Target, a DUF1579 domain-containing protein: MRATHLELGFERAWNETLDRLTAHVLQTPAICPGAIPHAPEHGWLHRMIGSWTFEGECMGPDGQVMHSSGTERVTSLGGFWVVGENEGEMPGGGHARWTIALGYDARAQRFRGNFIGSMMPHMFVYEGTLSEDGRSLLLDTTGPAMSGEGTARYRDIVTLEDDDTRLIASEVEGPDGAMARFMTARYRRVA

Starting nanobody: QVQLQESGGGLVQAGDSLRLSCAASGRTFSTYSYGWFRQAPGKEREFVAASLGSDLYADSVKGRFTISRNNAKNTVYLQMNSLKPEDTAVYYCVAYTVIYGPGGGMLIKPNYWGQGTQVTVSS

Modelled complex:
């Protein structure tokens, strides 16, 4: 009978250890030992995580307003990056997919990212900062100039209106060096 | 860079059909979208059609004109049916430069123009 008590005590301790390991593995994503601390700017990006529908507007070749629409799923990559996978209907028709990745490099004190899509071969590479009021992420980049030769400055602006609404606007450098808006899109979180 | 050369214009009677062709030369045919504008005597250039994934038409030609392309031949076409005297114009092929934004919208500019081909529709 004494061996029975000791066996139950040892068996319980072993089972409790296994239960803790099992719960840890199932509840917590793997994080590398010696994890780099996250900055508040990673928290700002975290607000983008989730599933969204969007509707966009731009100007067509005859000056008519044209529309885009679709979905975005935003996930975390290690808490340093968010990755938005998009699928939608383009202005003028056609289905496309694109990915936007956004992160913050605390050593550089800059947001970094890219935008690639099935509708074009050019990768937009971002460098960005938050607006003074903290509501907007200003993403500077370069891309093909509309003249057909060389490059131009572009800016994408991501604005968090509230927990369930986000805007994006796109701008291009005009001949006078001023930025001109060419596209806006409104994102709504899927309930 | 793309160079555009239209052909297939001419004199036809009202009710006839005509097909315009636009040969595009250069390495980058597949990177542009294409369209057609026209300019009647004494009038401003006006949009006729664009191929942007889906085809867009001016109201005045919808149902009568069809834009198409053959990528193997680097050629864009405008099929014009049921022609009217009002369709008399110089027809220009256009290549658009297009940039897409992360919200799915586009920036589009008519960047390259052909020399034009005359279409005359008599009564």

The site consists of target strands bearing hydrophobic residues such as Trp98, Phe115 and Phe124, bordered by loops around Pro61, Gly92 and Met146. The nanobody engages it mainly through CDR3, with help from CDR2. All structures and binding effects here are computed, and none is measured. Numbering is sequential along each chain, without an antibody scheme. Replaced residues belong to the nanobody, and their contact partners to the target. Each mutant is built on and compared with the baseline, the best design so far.

The first mutant combines L52Q, S54T and I99V. Leu52 grazes Gly92, Ser54 forms a backbone hydrogen bond with it, and Ile99 packs against Phe124, Pro144, Met146 and Tyr154. The mutant is predicted to bind far worse. Gln52 remains peripheral and Thr54 keeps the bond, but Val99 no longer reaches Pro144 or Met146, suggesting an underfilled hydrophobic patch.

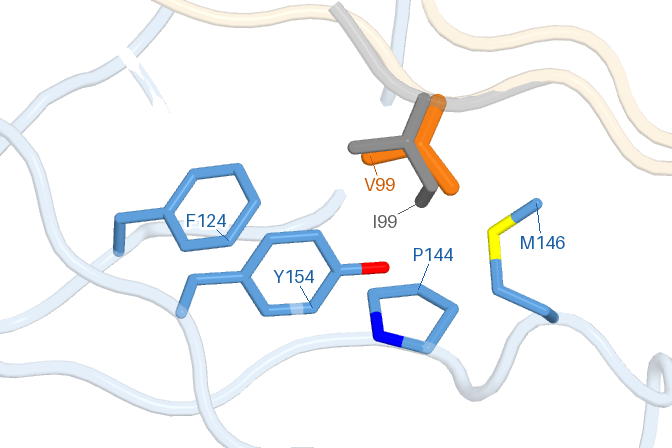
I99V beside target Phe124, Pro144, Met146 and Tyr154, with the old side chain gray, the new one orange and target residues blue. Here and below, any dashes link polar atoms that lie close in one sampled model; the text goes by what most predictions agree on, which may be fewer bonds.

S54A, G104M and M106I alter Ser54, Gly104, which lies loosely against Ser68, Met90, Pro91 and Trp98, and Met106, which contacts Met66 and Pro91. Computed binding goes down. Ala54 retains the backbone bond, Met104 packs against Phe54, Met90 and Trp98, and Ile106 trades Met66 for Cys58. The binder's Ile99 loses Phe124, so the added bulk may displace CDR3.

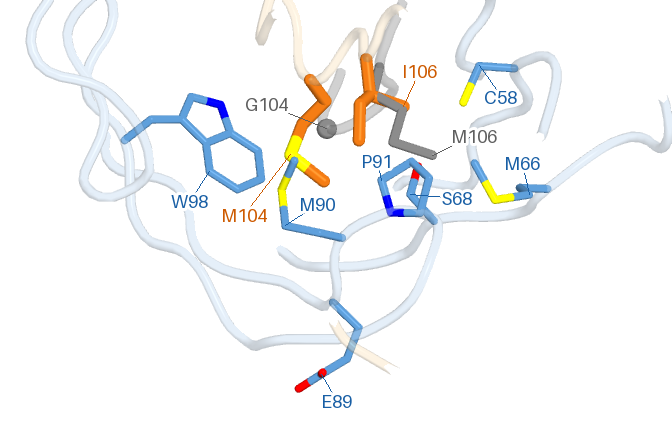
G104M and M106I near target Cys58, Met66, Met90 and Trp98.

G104D comes with L107K and Y112H. Leu107 contacts Met146, Val172 and Phe182, while Tyr112 brushes Ser147 and Gly148. This mutant comes out far behind in the prediction. Asp104 hydrogen-bonds to Ser68, but both it and Lys107 put charges against hydrophobic groups, probably at a cost in desolvation.

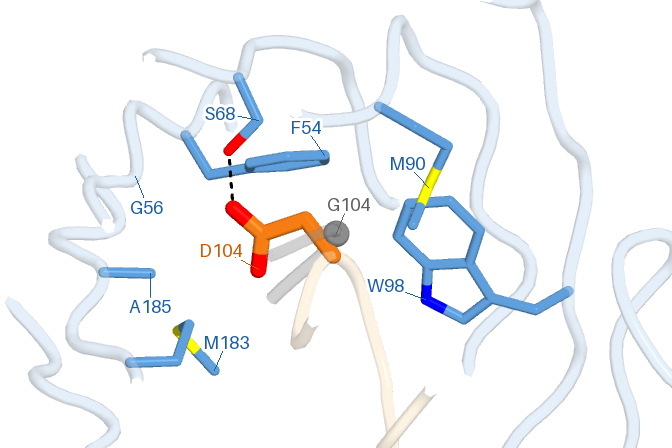
G104D near target Phe54, Ser68 and Trp98.

G53V adds a side chain to a CDR2 glycine that only skims Gly93. It is expected to enhance affinity and becomes the baseline. Val53 packs against Met90, Gly94 and Met119, apparently filling vacant hydrophobic space. In the binder's CDR3, Pro102 loses its backbone bonds to Trp98 and Tyr187, while Gly103 gains one to Tyr187.

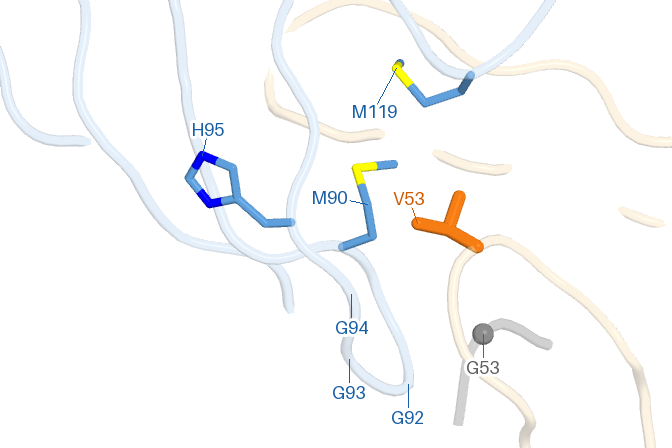
G53V near target Met90, Gly94 and Met119.

P102D replaces a proline resting on Phe115, Asp156 and Ile168. Computed binding is essentially unchanged, and the baseline stays. Asp102 hydrogen-bonds to Trp98 and Tyr187, but repulsion from nearby Glu72 may cancel the benefit.

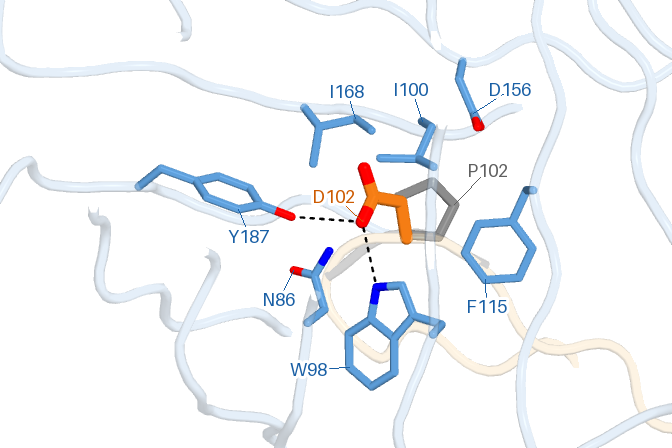
P102D near target Trp98, Phe115, Ile168 and Tyr187.

T97W, Y100I and N111Y are tested together. Thr97 touches Met146, Tyr100 lies on Met90, Met119 and Met120, and Asn111 bonds to the Met146 backbone. The mutant is predicted to bind much worse. Ile100 keeps the methionine contacts, while Trp97 moves to Pro144 and Tyr111 bonds to the Gly148 backbone. Losing these holds on Met146, or the aromatic ring among the methionines, could be responsible.

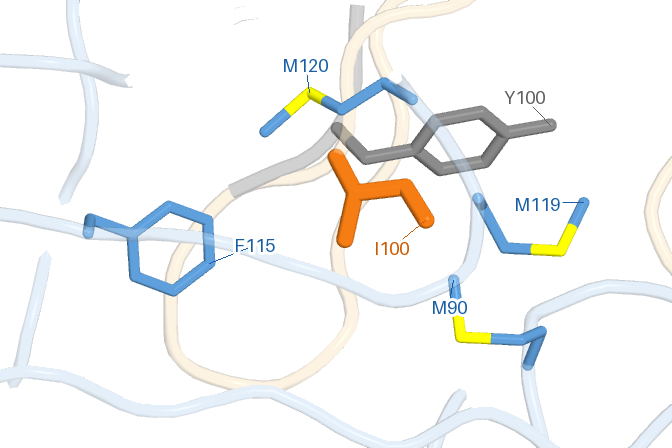
Y100I near target Met90, Met119 and Met120.

S54E, G104A and I108L change Ser54 beside Gly93, the loosely contacting Gly104, and Ile108 on Pro61. Together they are expected to reduce affinity. Glu54 adds Gly94, Leu108 keeps Pro61, and Ala104 packs against Phe54, Met90 and Trp98. However, the binder's Val53 loses Met90 and its Ile99 loses Phe124, hinting that even a methyl at 104 disturbs the fit.

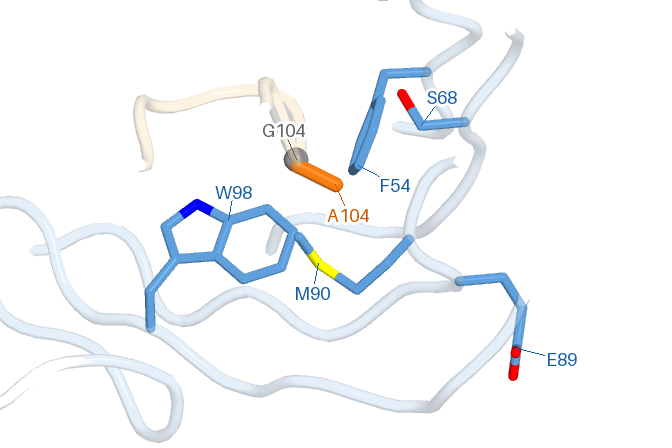
G104A near target Phe54, Met90 and Trp98.

Another mutant carries L56Y, G101K and L107A. Leu56 contacts Pro61 and Met66, Gly101 grazes Phe115, and Leu107 contacts Met146, Val172 and Phe182. It comes out ahead in the prediction, and all three replacements join the baseline. Tyr56 adds Gly92 and a hydrogen bond to Asp62. Lys101 runs along Phe124, Tyr154 and Phe182 and forms a salt bridge with Asp156, while Ala107 gives up Val172. Lysine's aliphatic stem and charged tip plausibly suit this aromatic pocket with its acid, although no replacement is isolated.

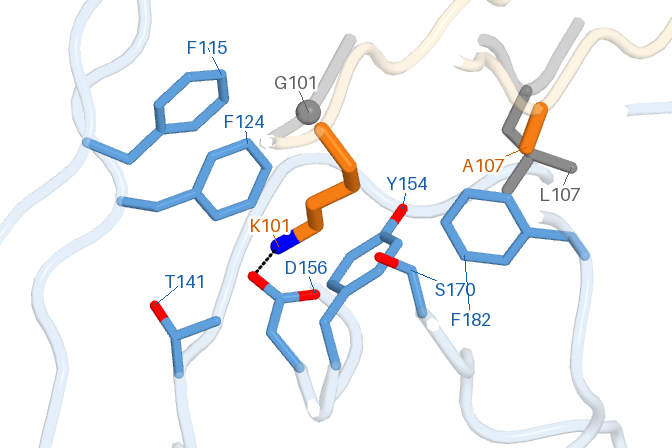
G101K and L107A near target Phe124, Tyr154, Asp156 and Phe182.

Y32F, S54T and G103N affect hydrogen-bonding residues: Tyr32 bonds to the Gly148 backbone, Ser54 now to the Gly93 backbone, and Gly103 to Ser68 and Tyr187. Computed binding goes down. All these bonds disappear, and Asn103 instead bonds to the Ile168 backbone and packs against Met183, Ala185 and Tyr187. The new contacts apparently do not compensate.

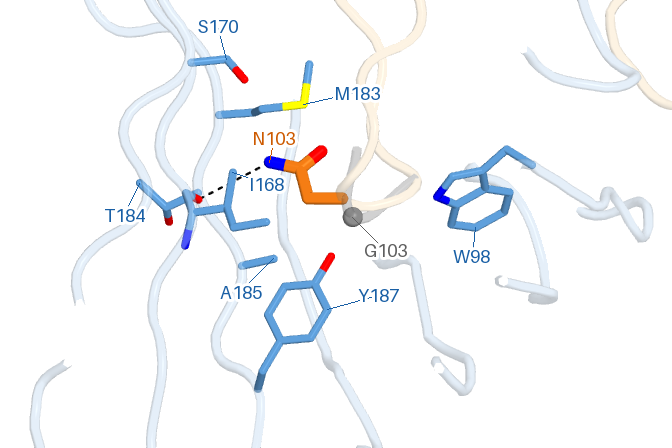
G103N near target Ile168, Met183, Ala185 and Tyr187.

Y56R replaces the tyrosine that contacts Pro61, Asp62, Met66 and Gly92. It is predicted to bind worse. Arg56 forms a salt bridge with Asp62 but loses Gly92, suggesting that ring packing is worth more here than a charge pair.

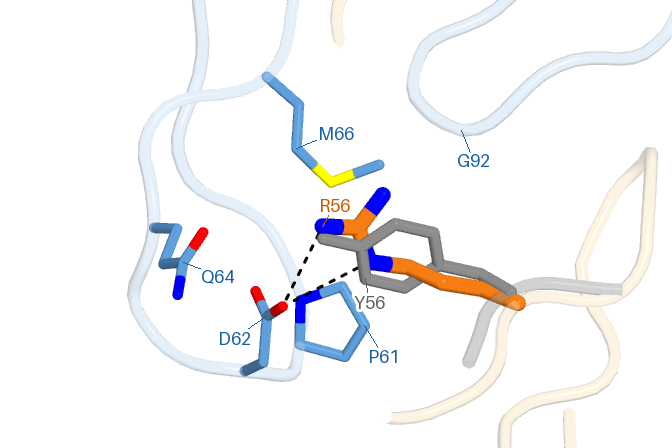
Y56R near target Pro61, Asp62, Met66 and Gly92.

I99N, G103N and I108P alter Ile99 in its hydrophobic patch, Gly103 at Ser68 and Tyr187, and Ile108 on Gly60 and Pro61. The mutant falls far behind in the prediction. Pro108 keeps its partners, but Asn99 exchanges most of its packing for a hydrogen bond to Tyr154, and Asn103 trades its backbone bonds for a bond to Ser170. Both exchanges are likely costs.

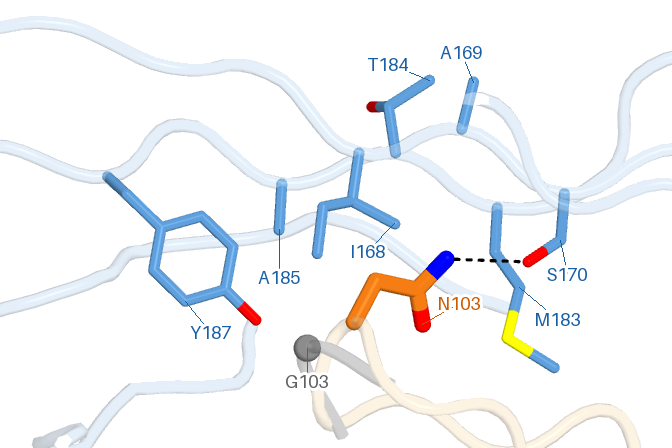
G103N near target Ile168, Ser170 and Met183.

S54G, G103I and G104D change Ser54 at Gly93 and the two glycines near Ser68. They are expected to reduce affinity sharply. Gly54 shifts its bond to Gly92, Ile103 packs against the target's Ile100, Ile168 and Tyr187 without the former backbone bonds, and Asp104 bonds to Ser68. This turn may need glycine's small size and flexibility.

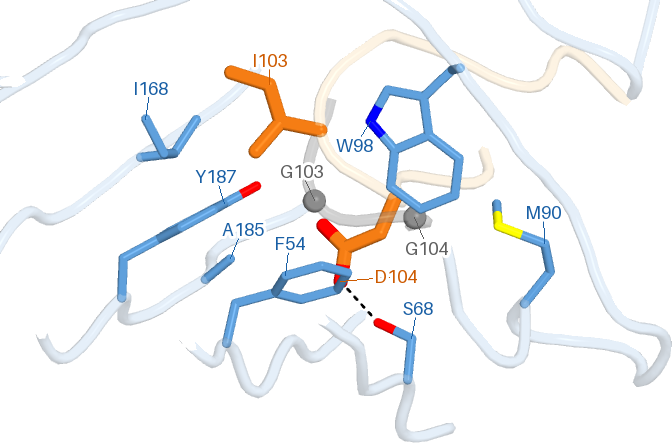
G103I and G104D near target Ser68, Trp98, Ile168 and Tyr187.

T97Y, G103S and G105Y replace Thr97 on Met146, the hydrogen-bonded Gly103, and Gly105, which skims Cys58, Ser68, Pro91 and Met183. Computed binding goes down steeply. Both tyrosines add packing, Tyr97 on Pro144 and Gly148 and Tyr105 on Cys58, Met90 and Pro91. Yet Ser103 loses the Tyr187 bond and the binder's Ile99 loses Phe124, consistent with a crowded loop.

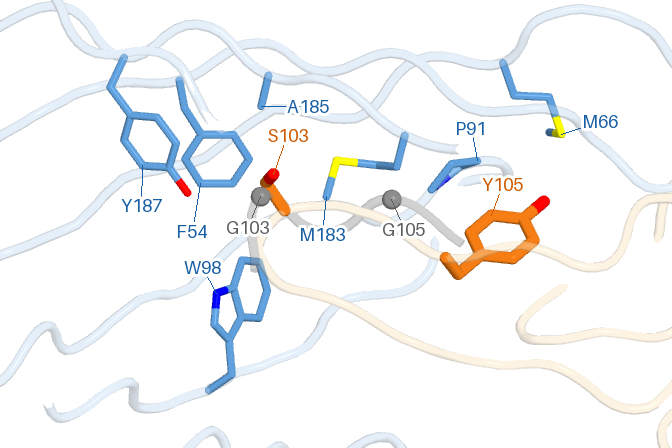
G103S and G105Y near target Phe54, Pro91 and Tyr187.

N111S shortens a residue that bonds to the Met146 backbone and touches Ser147. The prediction is about level, so the baseline stays. Ser111 bonds to the backbones of both residues, apparently serving as well as asparagine.

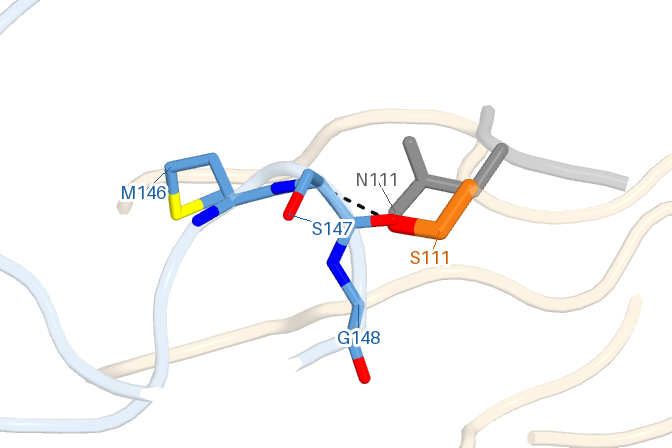
N111S beside target Met146, Ser147 and Gly148.

V53Y enlarges the valine lying on Met90 and Gly94. It is predicted to bind about equally well and is not retained. Tyr53 adds packing on His95, Ala96 and Met119 and hydrogen bonds to Ser118 and the His95 backbone. Loss of the bond between binder Ser54 and target Gly93 may offset these gains.

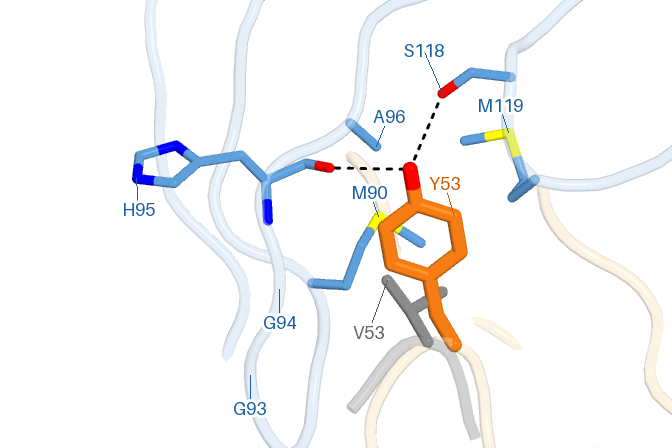
V53Y near target Met90, His95, Ser118 and Met119.

I99L, P102H and G104Y alter Ile99 in its patch, Pro102 on the target's Ile100, Phe115 and Ile168, and Gly104 near Trp98. The mutant comes out far behind in the prediction. Its placement is too uncertain for contacts to explain the result, though two added rings might overfill the site.

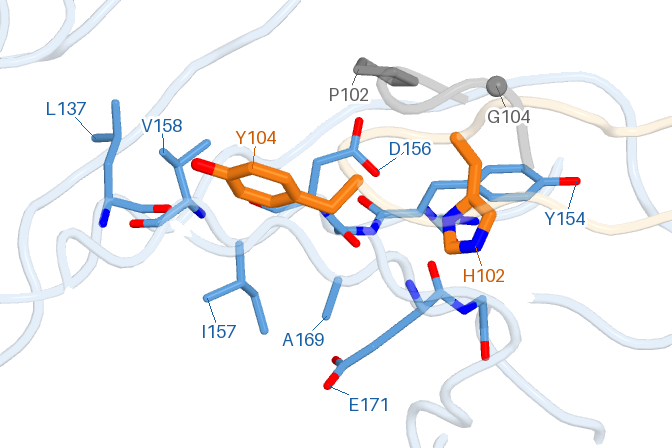
G104Y and P102H laid onto the earlier design's pose, near target Tyr154, Asp156 and Val172.

N111P replaces the asparagine bonded to the Met146 backbone. Computed binding is about the same, and the baseline stays. Pro111 touches Ser147 without that bond, suggesting that it is dispensable, while the binder's Tyr112 gains contact with Gly148.

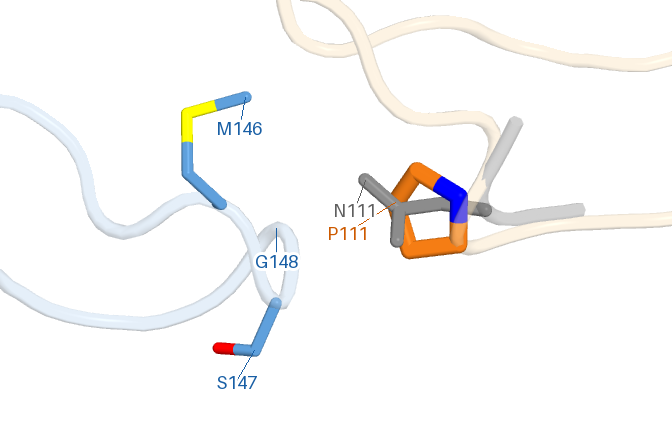
N111P beside target Met146, Ser147 and Gly148.

The best design carries G53V, L56Y, G101K and L107A. It has a confidently modelled interface and is predicted to bind far better than the starting nanobody.

Final sequence: QVQLQESGGGLVQAGDSLRLSCAASGRTFSTYSYGWFRQAPGKEREFVAASLVSDYYADSVKGRFTISRNNAKNTVYLQMNSLKPEDTAVYYCVAYTVIYKPGGGMAIKPNYWGQGTQVTVSS

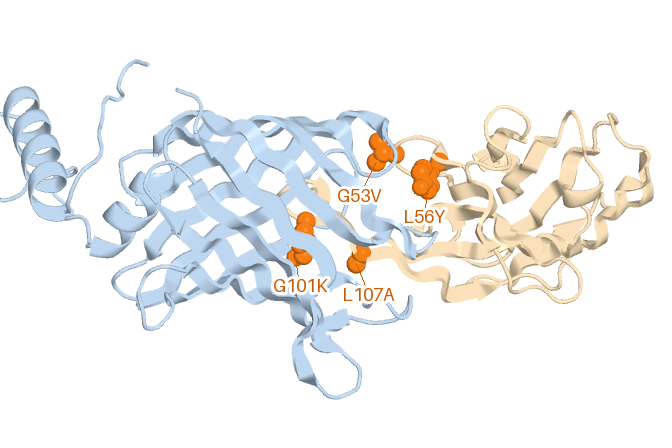
The final complex, with the target pale blue, the binder pale orange and side chains that differ from the start as orange spheres.

The predictions favor a CDR3 that covers the target's hydrophobic strands: isoleucine at binder position 99 against Phe124, Pro144, Met146 and Tyr154, tyrosine at 100 among the methionines, and lysine at 101 reaching Asp156, with alanine accepted alongside it at 107. In CDR2 they favor valine or tyrosine over glycine at 53, against Met90, and tyrosine over arginine at 56, against Pro61 and Asp62. Position 102 accepts proline or aspartate, and 111 accepts asparagine, serine or proline.

They favor keeping the binder's glycines at 103 to 105, Ser54 and Ile99, and avoiding large aromatics at 97, although this evidence comes entirely from combined replacements. Added contacts appear most useful when they fill vacant space without disturbing existing packing or the CDR3 turn.